# Reviewing minibinder variants against aspartate 1-decarboxylase

The target is bacterial aspartate 1-decarboxylase.

Target sequence: MAYRKMLKSKIHRACVTQADLDYEGSITISPELLKAANILPYEAVNVWNITAGTRFETYAITGEKGSTDICVNGAAAHLVTPGDLVIIASFTQILEEDCAAHEPTVVFVDQFNRLKEIRPERIGVKNKIPCSA

Starting binder: MTEEEAIQIARENIEEMKRWIFENGTEVEAVYRKMQETFAEAKKIIPSEKLMKVYFKFIRKNFSKAYDKRYAELEALENQ

This is the structural model for those sequences.
């Protein structure tokens, strides 16, 4: 029996609102977004900074209910600036025979980090994009 | 630069973005690109992360209200 590490969820194009060097390493995310992305407090996440092209791993902590703040804490704060766009991705172990049916969750937010839409990310060929070369 | 000066830059940027959404609409992706451009220019002028936090917090609080107002206006016009 073999497991594969598979994308579980991502919060797509969220905006970093604060970077705090003088705090413990973590990323603060509202309970509403964490619930939508099926991310638990203290769960490991990867943060992919679209704006700066940097990446780091940290863990999620719960922000205030209703807050739209996304705060990168600790040493990783050197890798972001308020206003940067990030993808916050979580992963899980999926039994190999179940991977074909696995559908990651994508959480879309608006430009103010307010929850816009939740939908599965599909693997497929629906609008094939030709390979350029 | 003082916090009050950073807030003044934010006020000016909010007025620019309000004019932009009046002329160009409220489609989320387009507004988002305009906001990114505006923030990039502000980062060249505002010298510290502390002041950028003040600037950005003011923008998010005040521009989100302006955006929601314009969105509702356009929706009302579309339904006439």
């Amino acid at each position: 029996m073999a497991y594969r590490k598979m994308l579980k969820s991502k919060i797509h194009r969220a905006c970093v609102t604060q970077a705090d060097l003088d705090y413990e390493g973590s990323i603060t995310i509202s309970p509403e977004l964490l619930k939508a992305a099926n991310i638990l407090p203290y769960e490991a996440v990867n943060v992919w900074n679209i704006t700066a092209g940097t990446r780091f791993e940290t863990y999620a902590i719960t922000g205030e209910k209703g807050s739209t703040d996304i705060c990168v804490n600790g040493a990783a704060a050197h890798l972001v600036t308020p206003g940067d766009l990030v993808i916050i991705a979580s992963f899980t172990q999926i039994l190999e025979e179940d991977c074909a049916a696995h559908e990651p969750t994508v959480v879309f937010v608006d430009q103010f980090n307010r929850l816009k839409e939740i939908r599965p990310e599909r693997i497929g060929v629906k609008n094939k994009i030709p390979c350029s070369a | 630069m003082t916090e009050e000066e950073a807030i003044q830059i934010a006020r000016e940027n909010i007025e620019e973005m309000k004019r932009w959404i009046f002329e160009n609409g409220t489609e989320v992706e387009a507004v988002y690109r305009k906001m990114q451009e505006t923030f990039a220019e502000a980062k060249k002028i505002i010298p510290s992360e502390k002041l950028m936090k003040v600037y950005f917090k003011f923008i998010r609080k005040n521009f989100s209200k302006a955006y929601d107002k314009r969105y509702a206006e356009l929706e009302a016009l579309e339904n006439q």

All structures and mutation effects described here come from computational prediction, not from measurement.

## Helix 3 and the target's loops

Relative to the starting design, Y67T is predicted to weaken the interaction. On binder helix 3, Y67 rests against target Q111 and F112; with threonine there, the binder cannot be placed reliably. The short side chain probably cannot cover this loop as the ring does, and tyrosine stays.

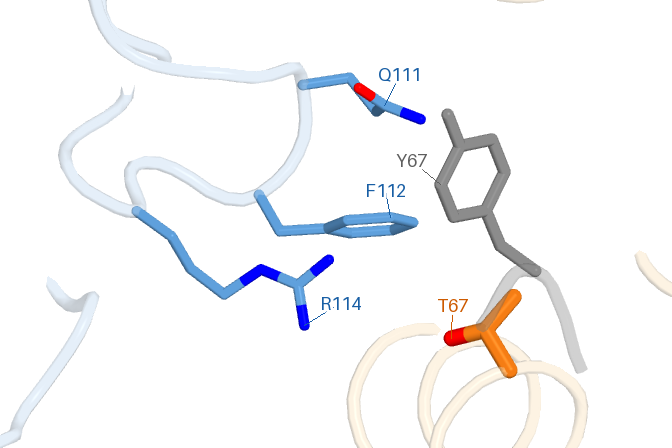
Y67T, overlaid on the earlier pose near target Q111, F112 and R114, with the old side chain gray, the new one orange and target residues blue. The close-ups each come from a single predicted structure, whose polar contacts are dashed; some don't hold up in repeat predictions, and the text doesn't count them.

Introduced into the starting design, E49K produces a predicted gain in binding. The glutamate, also on helix 3, has no steady partner, whereas lysine hydrogen-bonds to the backbone of target A77, H78 and V80. These lie around the end of a target helix, where exposed carbonyls likely welcome a positive charge. This variant becomes the working design.

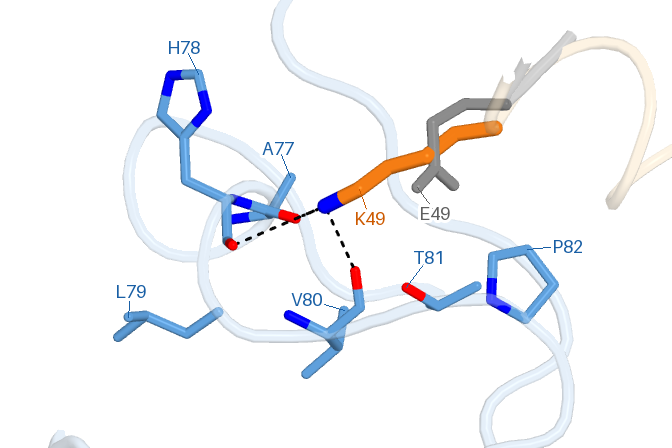
E49K beside the target stretch from A77 to P82.

According to the model, F56H sharply decreases binding. Binder F56 lies against target C15, T17, P82 and G83, and the histidine variant has no dependable pose. A more polar ring seems poorly suited to this uncharged patch, and the mutation is dropped.

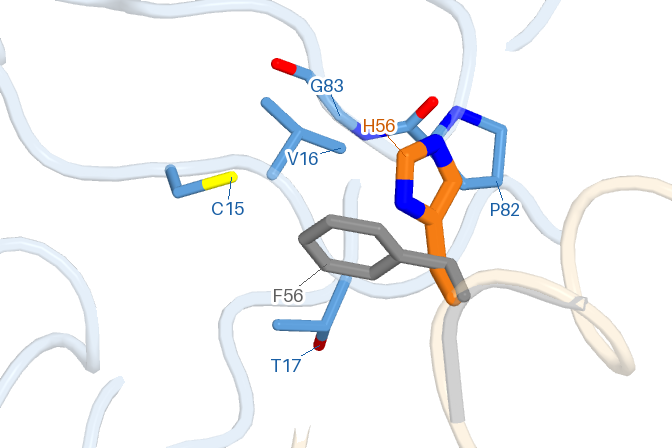
F56H, overlaid on the earlier pose near target C15, T17, P82 and G83.

## Helix 2 and the target's strands

For Y32R, the predicted change in binding is a large increase. The tyrosine, on binder helix 2, hydrogen-bonds to the backbone of target R13 and touches L85 and Q111. Arginine keeps these contacts, lies along target R13 and adds hydrogen bonds to the backbone of V109 and D110. Those bonds apparently outweigh both the like charge of R13 and the loss of contacts between binder R60 and target F112. R32 joins the working design.

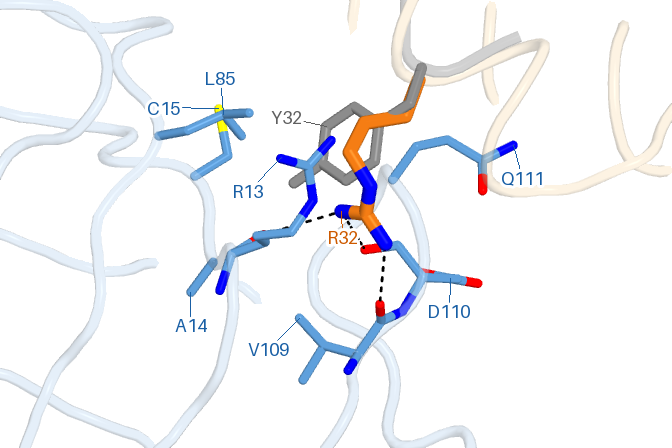
Y32R among target R13, L85, V109, D110 and Q111.

## The ends and middle of helix 3

Relative to the working design, K49E makes the modelled interaction weaker. The backbone hydrogen bonds to target A77, H78 and V80 disappear, glutamate only grazes T81 and P82, and binder M52 loses touch with target T81. The lysine thus appears to matter even with R32 present, and it is retained.

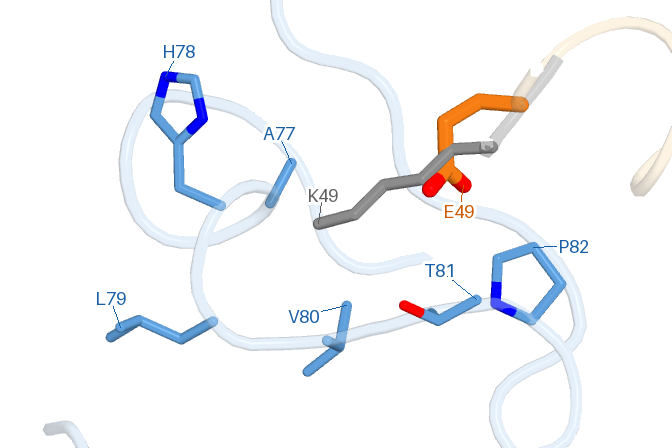
K49E near target A77, H78, V80, T81 and P82.

Placed in the working design, Y67I produces a large loss in predicted binding. Tyrosine's packing against target Q111 and F112 gives way to an uncertain pose. Since isoleucine and threonine both fall short, the loop may need the reach or flat face of a ring, beyond simple hydrophobicity. Y67 stays.

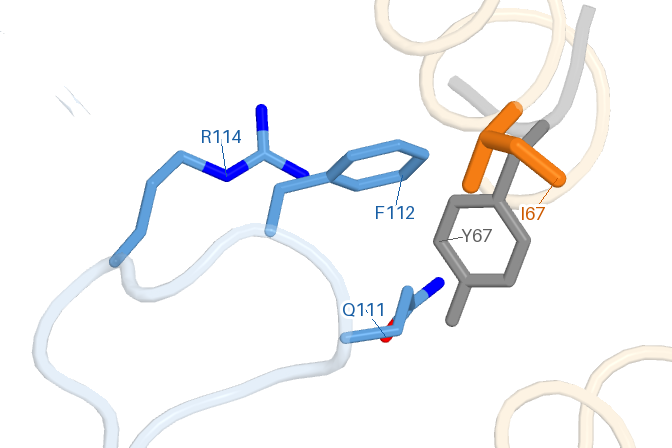
Y67I next to target Q111, F112 and R114.

In the model, F56I and R60L together increase binding. I56 keeps the contacts with target T17, P82 and G83 but gives up C15. Binder position 60 trades packing on target T17 and a hydrogen bond to T68 for nonpolar contact with F112. Elsewhere, binder K49 and M52 gain contact with target P82, and binder K57 forms a salt bridge with target D69. The helix may be seating better as a whole, though neither mutation can be credited alone. Both are carried forward.

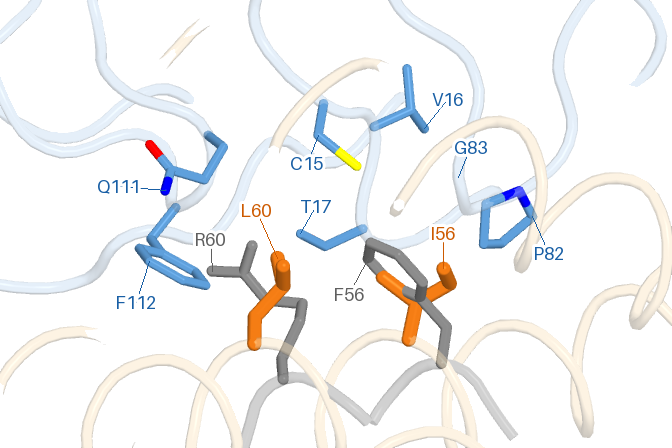
F56I and R60L with target T17, P82, G83 and F112.

## Charged side chains and their neighbours

For R32I with D68K, the computed result is a large decrease in binding, with no reliable pose. Isoleucine cannot supply arginine's hydrogen bonds to the backbone of target R13, V109 and D110. Lysine reverses the charge that formed a salt bridge with target R114. Either could explain the loss, and neither is kept.

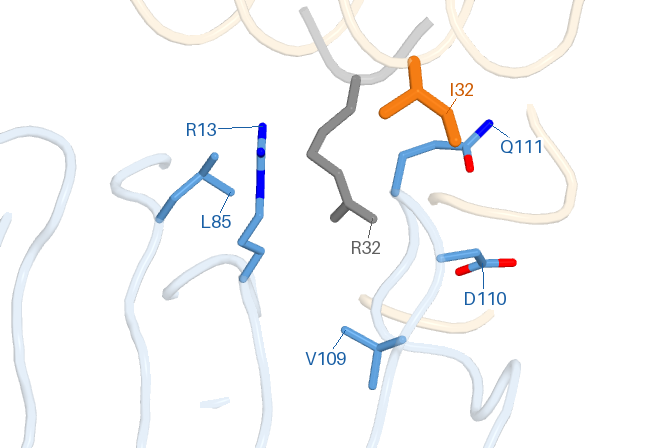
R32I, overlaid on the earlier pose near target R13, L85, V109, D110 and Q111.

Compared with the working design, K53R plus I56V makes the predicted interaction neither stronger nor weaker. R53 still touches target Q18 and adds a salt bridge with D20, while V56 still meets target T17, P82 and G83. The bridge may be worth little, or it may offset a cost of the smaller valine. The pair is not adopted.

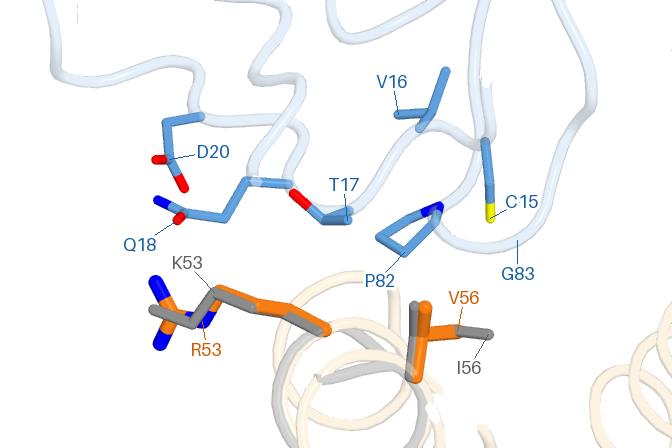
I56V and K53R beside target T17, Q18, D20, P82 and G83.

Introduced together, K53A and S64A produce no net change in modelled binding. A53 retains contact with target Q18 and adds P82, A64 touches target F112 as serine does, and binder K57 gains contact with target Q18. Small side chains seem sufficient at both positions, but the working design is unchanged.

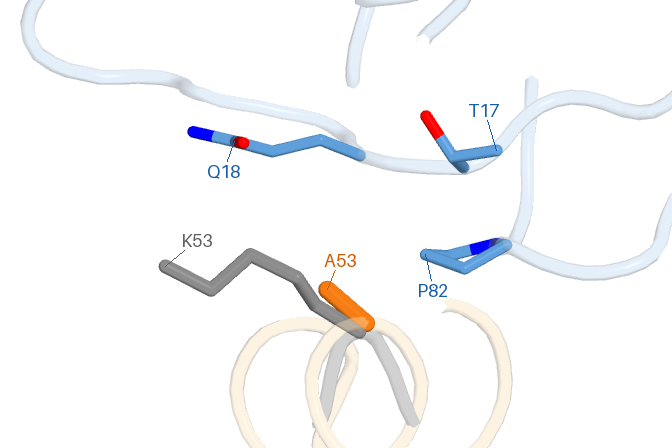
K53A near target T17, Q18 and P82.

According to the model, K49W with L60I decreases binding. Tryptophan lies against target L21, H78 and P82 and keeps the hydrogen bond to the V80 backbone, but loses those to A77 and H78. I60 touches target F112 just as leucine does. Losing lysine's charge and hydrogen bonds is the likelier cause, although this trial does not separate the mutations. Both are dropped.

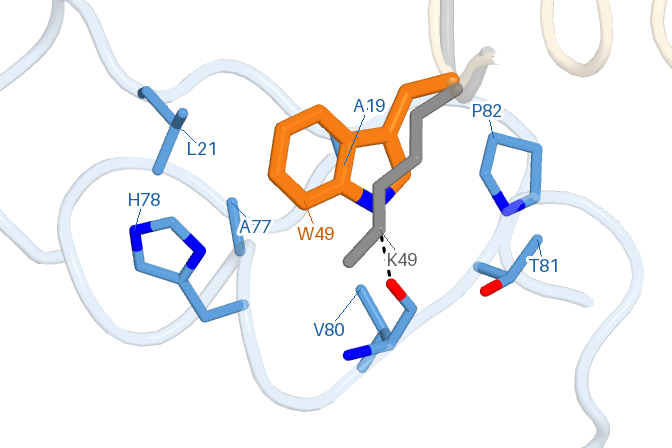
K49W among target L21, A77, H78, V80 and P82.

For V28E, the prediction is essentially no change in binding. This helix 2 position exchanges contact with target D110 for packing and a salt bridge with K116. Meanwhile, binder K49 gains a hydrogen bond to target T81 and loses the one to the H78 backbone. The exchanges may simply balance, and valine stays.

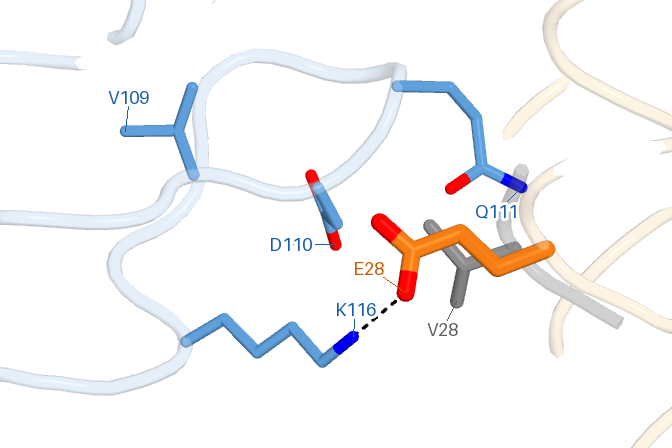
V28E beside target V109, D110, Q111 and K116.

## Packing around target F112, P82 and G83

Relative to the working design, S64A alone leaves the predicted interaction about as strong. Serine and alanine both sit against target F112, suggesting that the hydroxyl contributes little. The mutation is not carried forward.

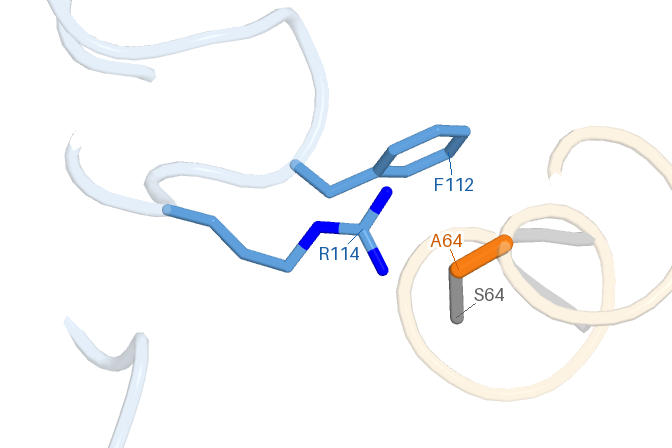
S64A next to target F112 and R114.

Added to the working design, I21V and I56V produce no net change in computed binding. Position 21, on binder helix 1, has no lasting target contact with either side chain. V56 holds target T17 and P82 but here loses G83. As in the earlier valine trial, the patch seems to tolerate a slightly smaller branched residue. Both isoleucines remain.

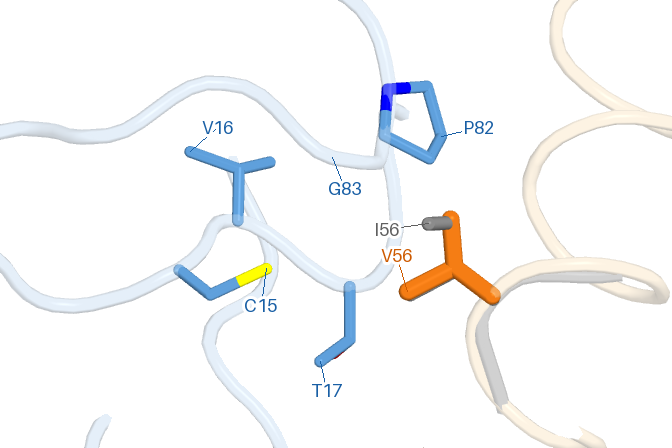
I56V with target C15, V16, T17, P82 and G83.

In the model, K53A alone leaves binding unaffected. Alanine again keeps the contact with target Q18 and adds P82, while binder K57 picks up target Q18. The long, charged side chain at position 53 appears dispensable, but removing it offers no advantage, so it stays.

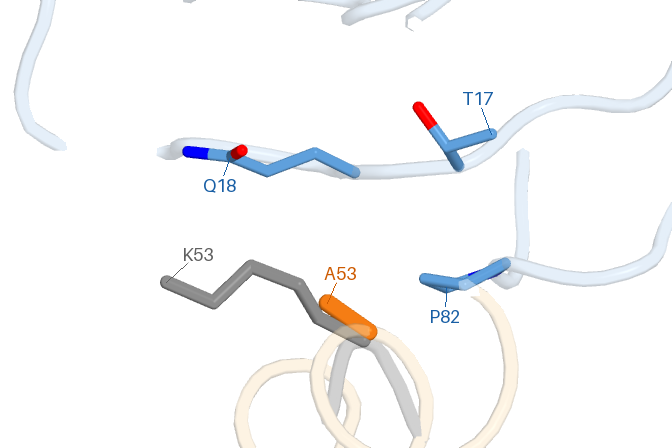
K53A beside target T17, Q18 and P82.

For L60N, the expected change in binding is negligible. Leucine rests on target F112, whereas asparagine only brushes T17 and F112. The leucine contact therefore seems to add little, so the earlier paired gain may owe more to I56 or to the removal of R60. The working design keeps leucine.

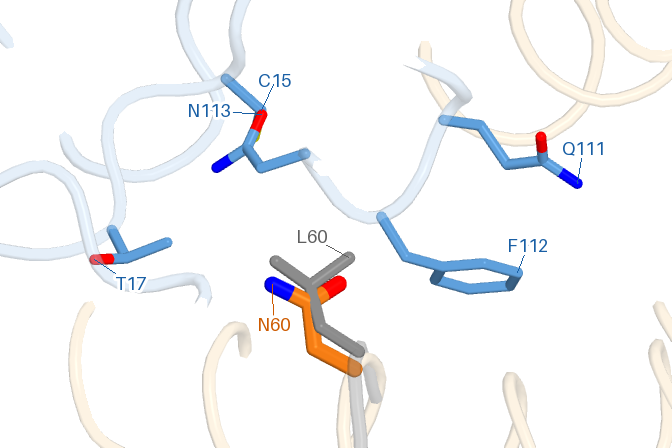
L60N near target T17, Q111, F112 and N113.

Relative to the working design, F39K with I56L makes the predicted interaction far weaker. Beforehand, F39 on binder helix 2 covers target G83, and binder I56 meets target T17, P82 and G83; afterwards, no pose is trustworthy. Lysine may bring a charge into a closely packed spot, or leucine may fit less well than isoleucine and valine. The trial cannot tell these apart, and both mutations are rejected.

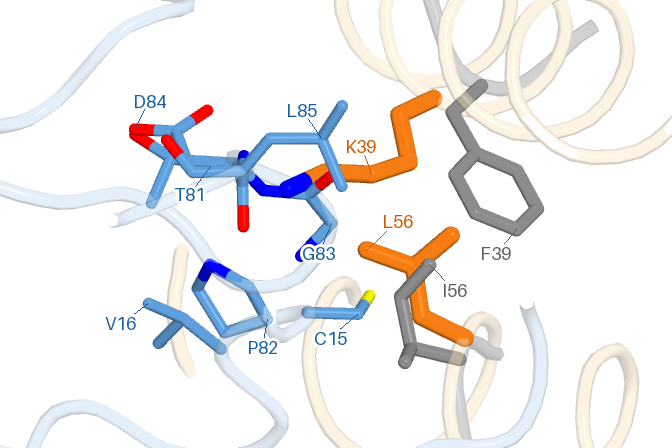
I56L and F39K, overlaid on the earlier pose near target C15, P82, G83, D84 and L85.

## The whole interface

The highest-ranked design carries Y32R, E49K, F56I and R60L. It is predicted to bind far better than the start, and its interface is modelled with confidence.

Final binder: MTEEEAIQIARENIEEMKRWIFENGTEVEAVRRKMQETFAEAKKIIPSKKLMKVYIKFILKNFSKAYDKRYAELEALENQ

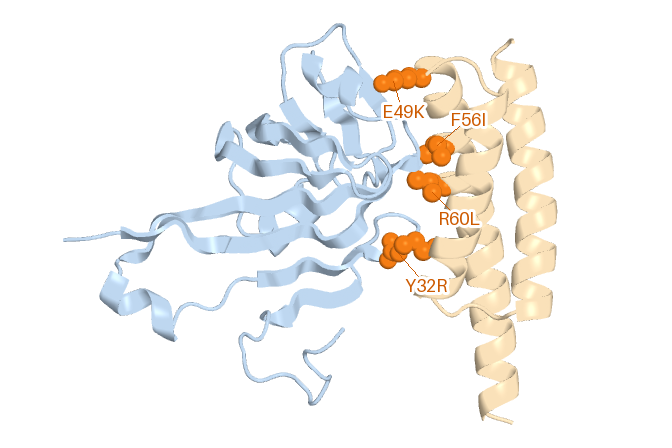
The final complex, with the target pale blue, the binder pale orange and side chains that differ from the start as orange spheres.

The predictions favor long, positively charged side chains that reach the target's backbone: arginine at binder position 32 for target R13, V109 and D110, and lysine at 49 for target A77, H78 and V80. They also favor tyrosine at 67 against target Q111 and F112, and a compact nonpolar residue, isoleucine or valine, at 56 against target T17 and P82. Binder F39 over target G83 and the salt bridge from binder D68 to target R114 are prudent to keep, although each is changed only alongside another mutation.

Binder positions 28, 53, 60 and 64 look more forgiving, and variants with new salt bridges from 28 or 53 show no predicted gain. The changes to avoid are glutamate at 49, histidine at 56, and threonine or isoleucine at 67. Less certainly, the predictions also disfavor trading the backbone hydrogen bonds from 32 or 49 for hydrophobic bulk.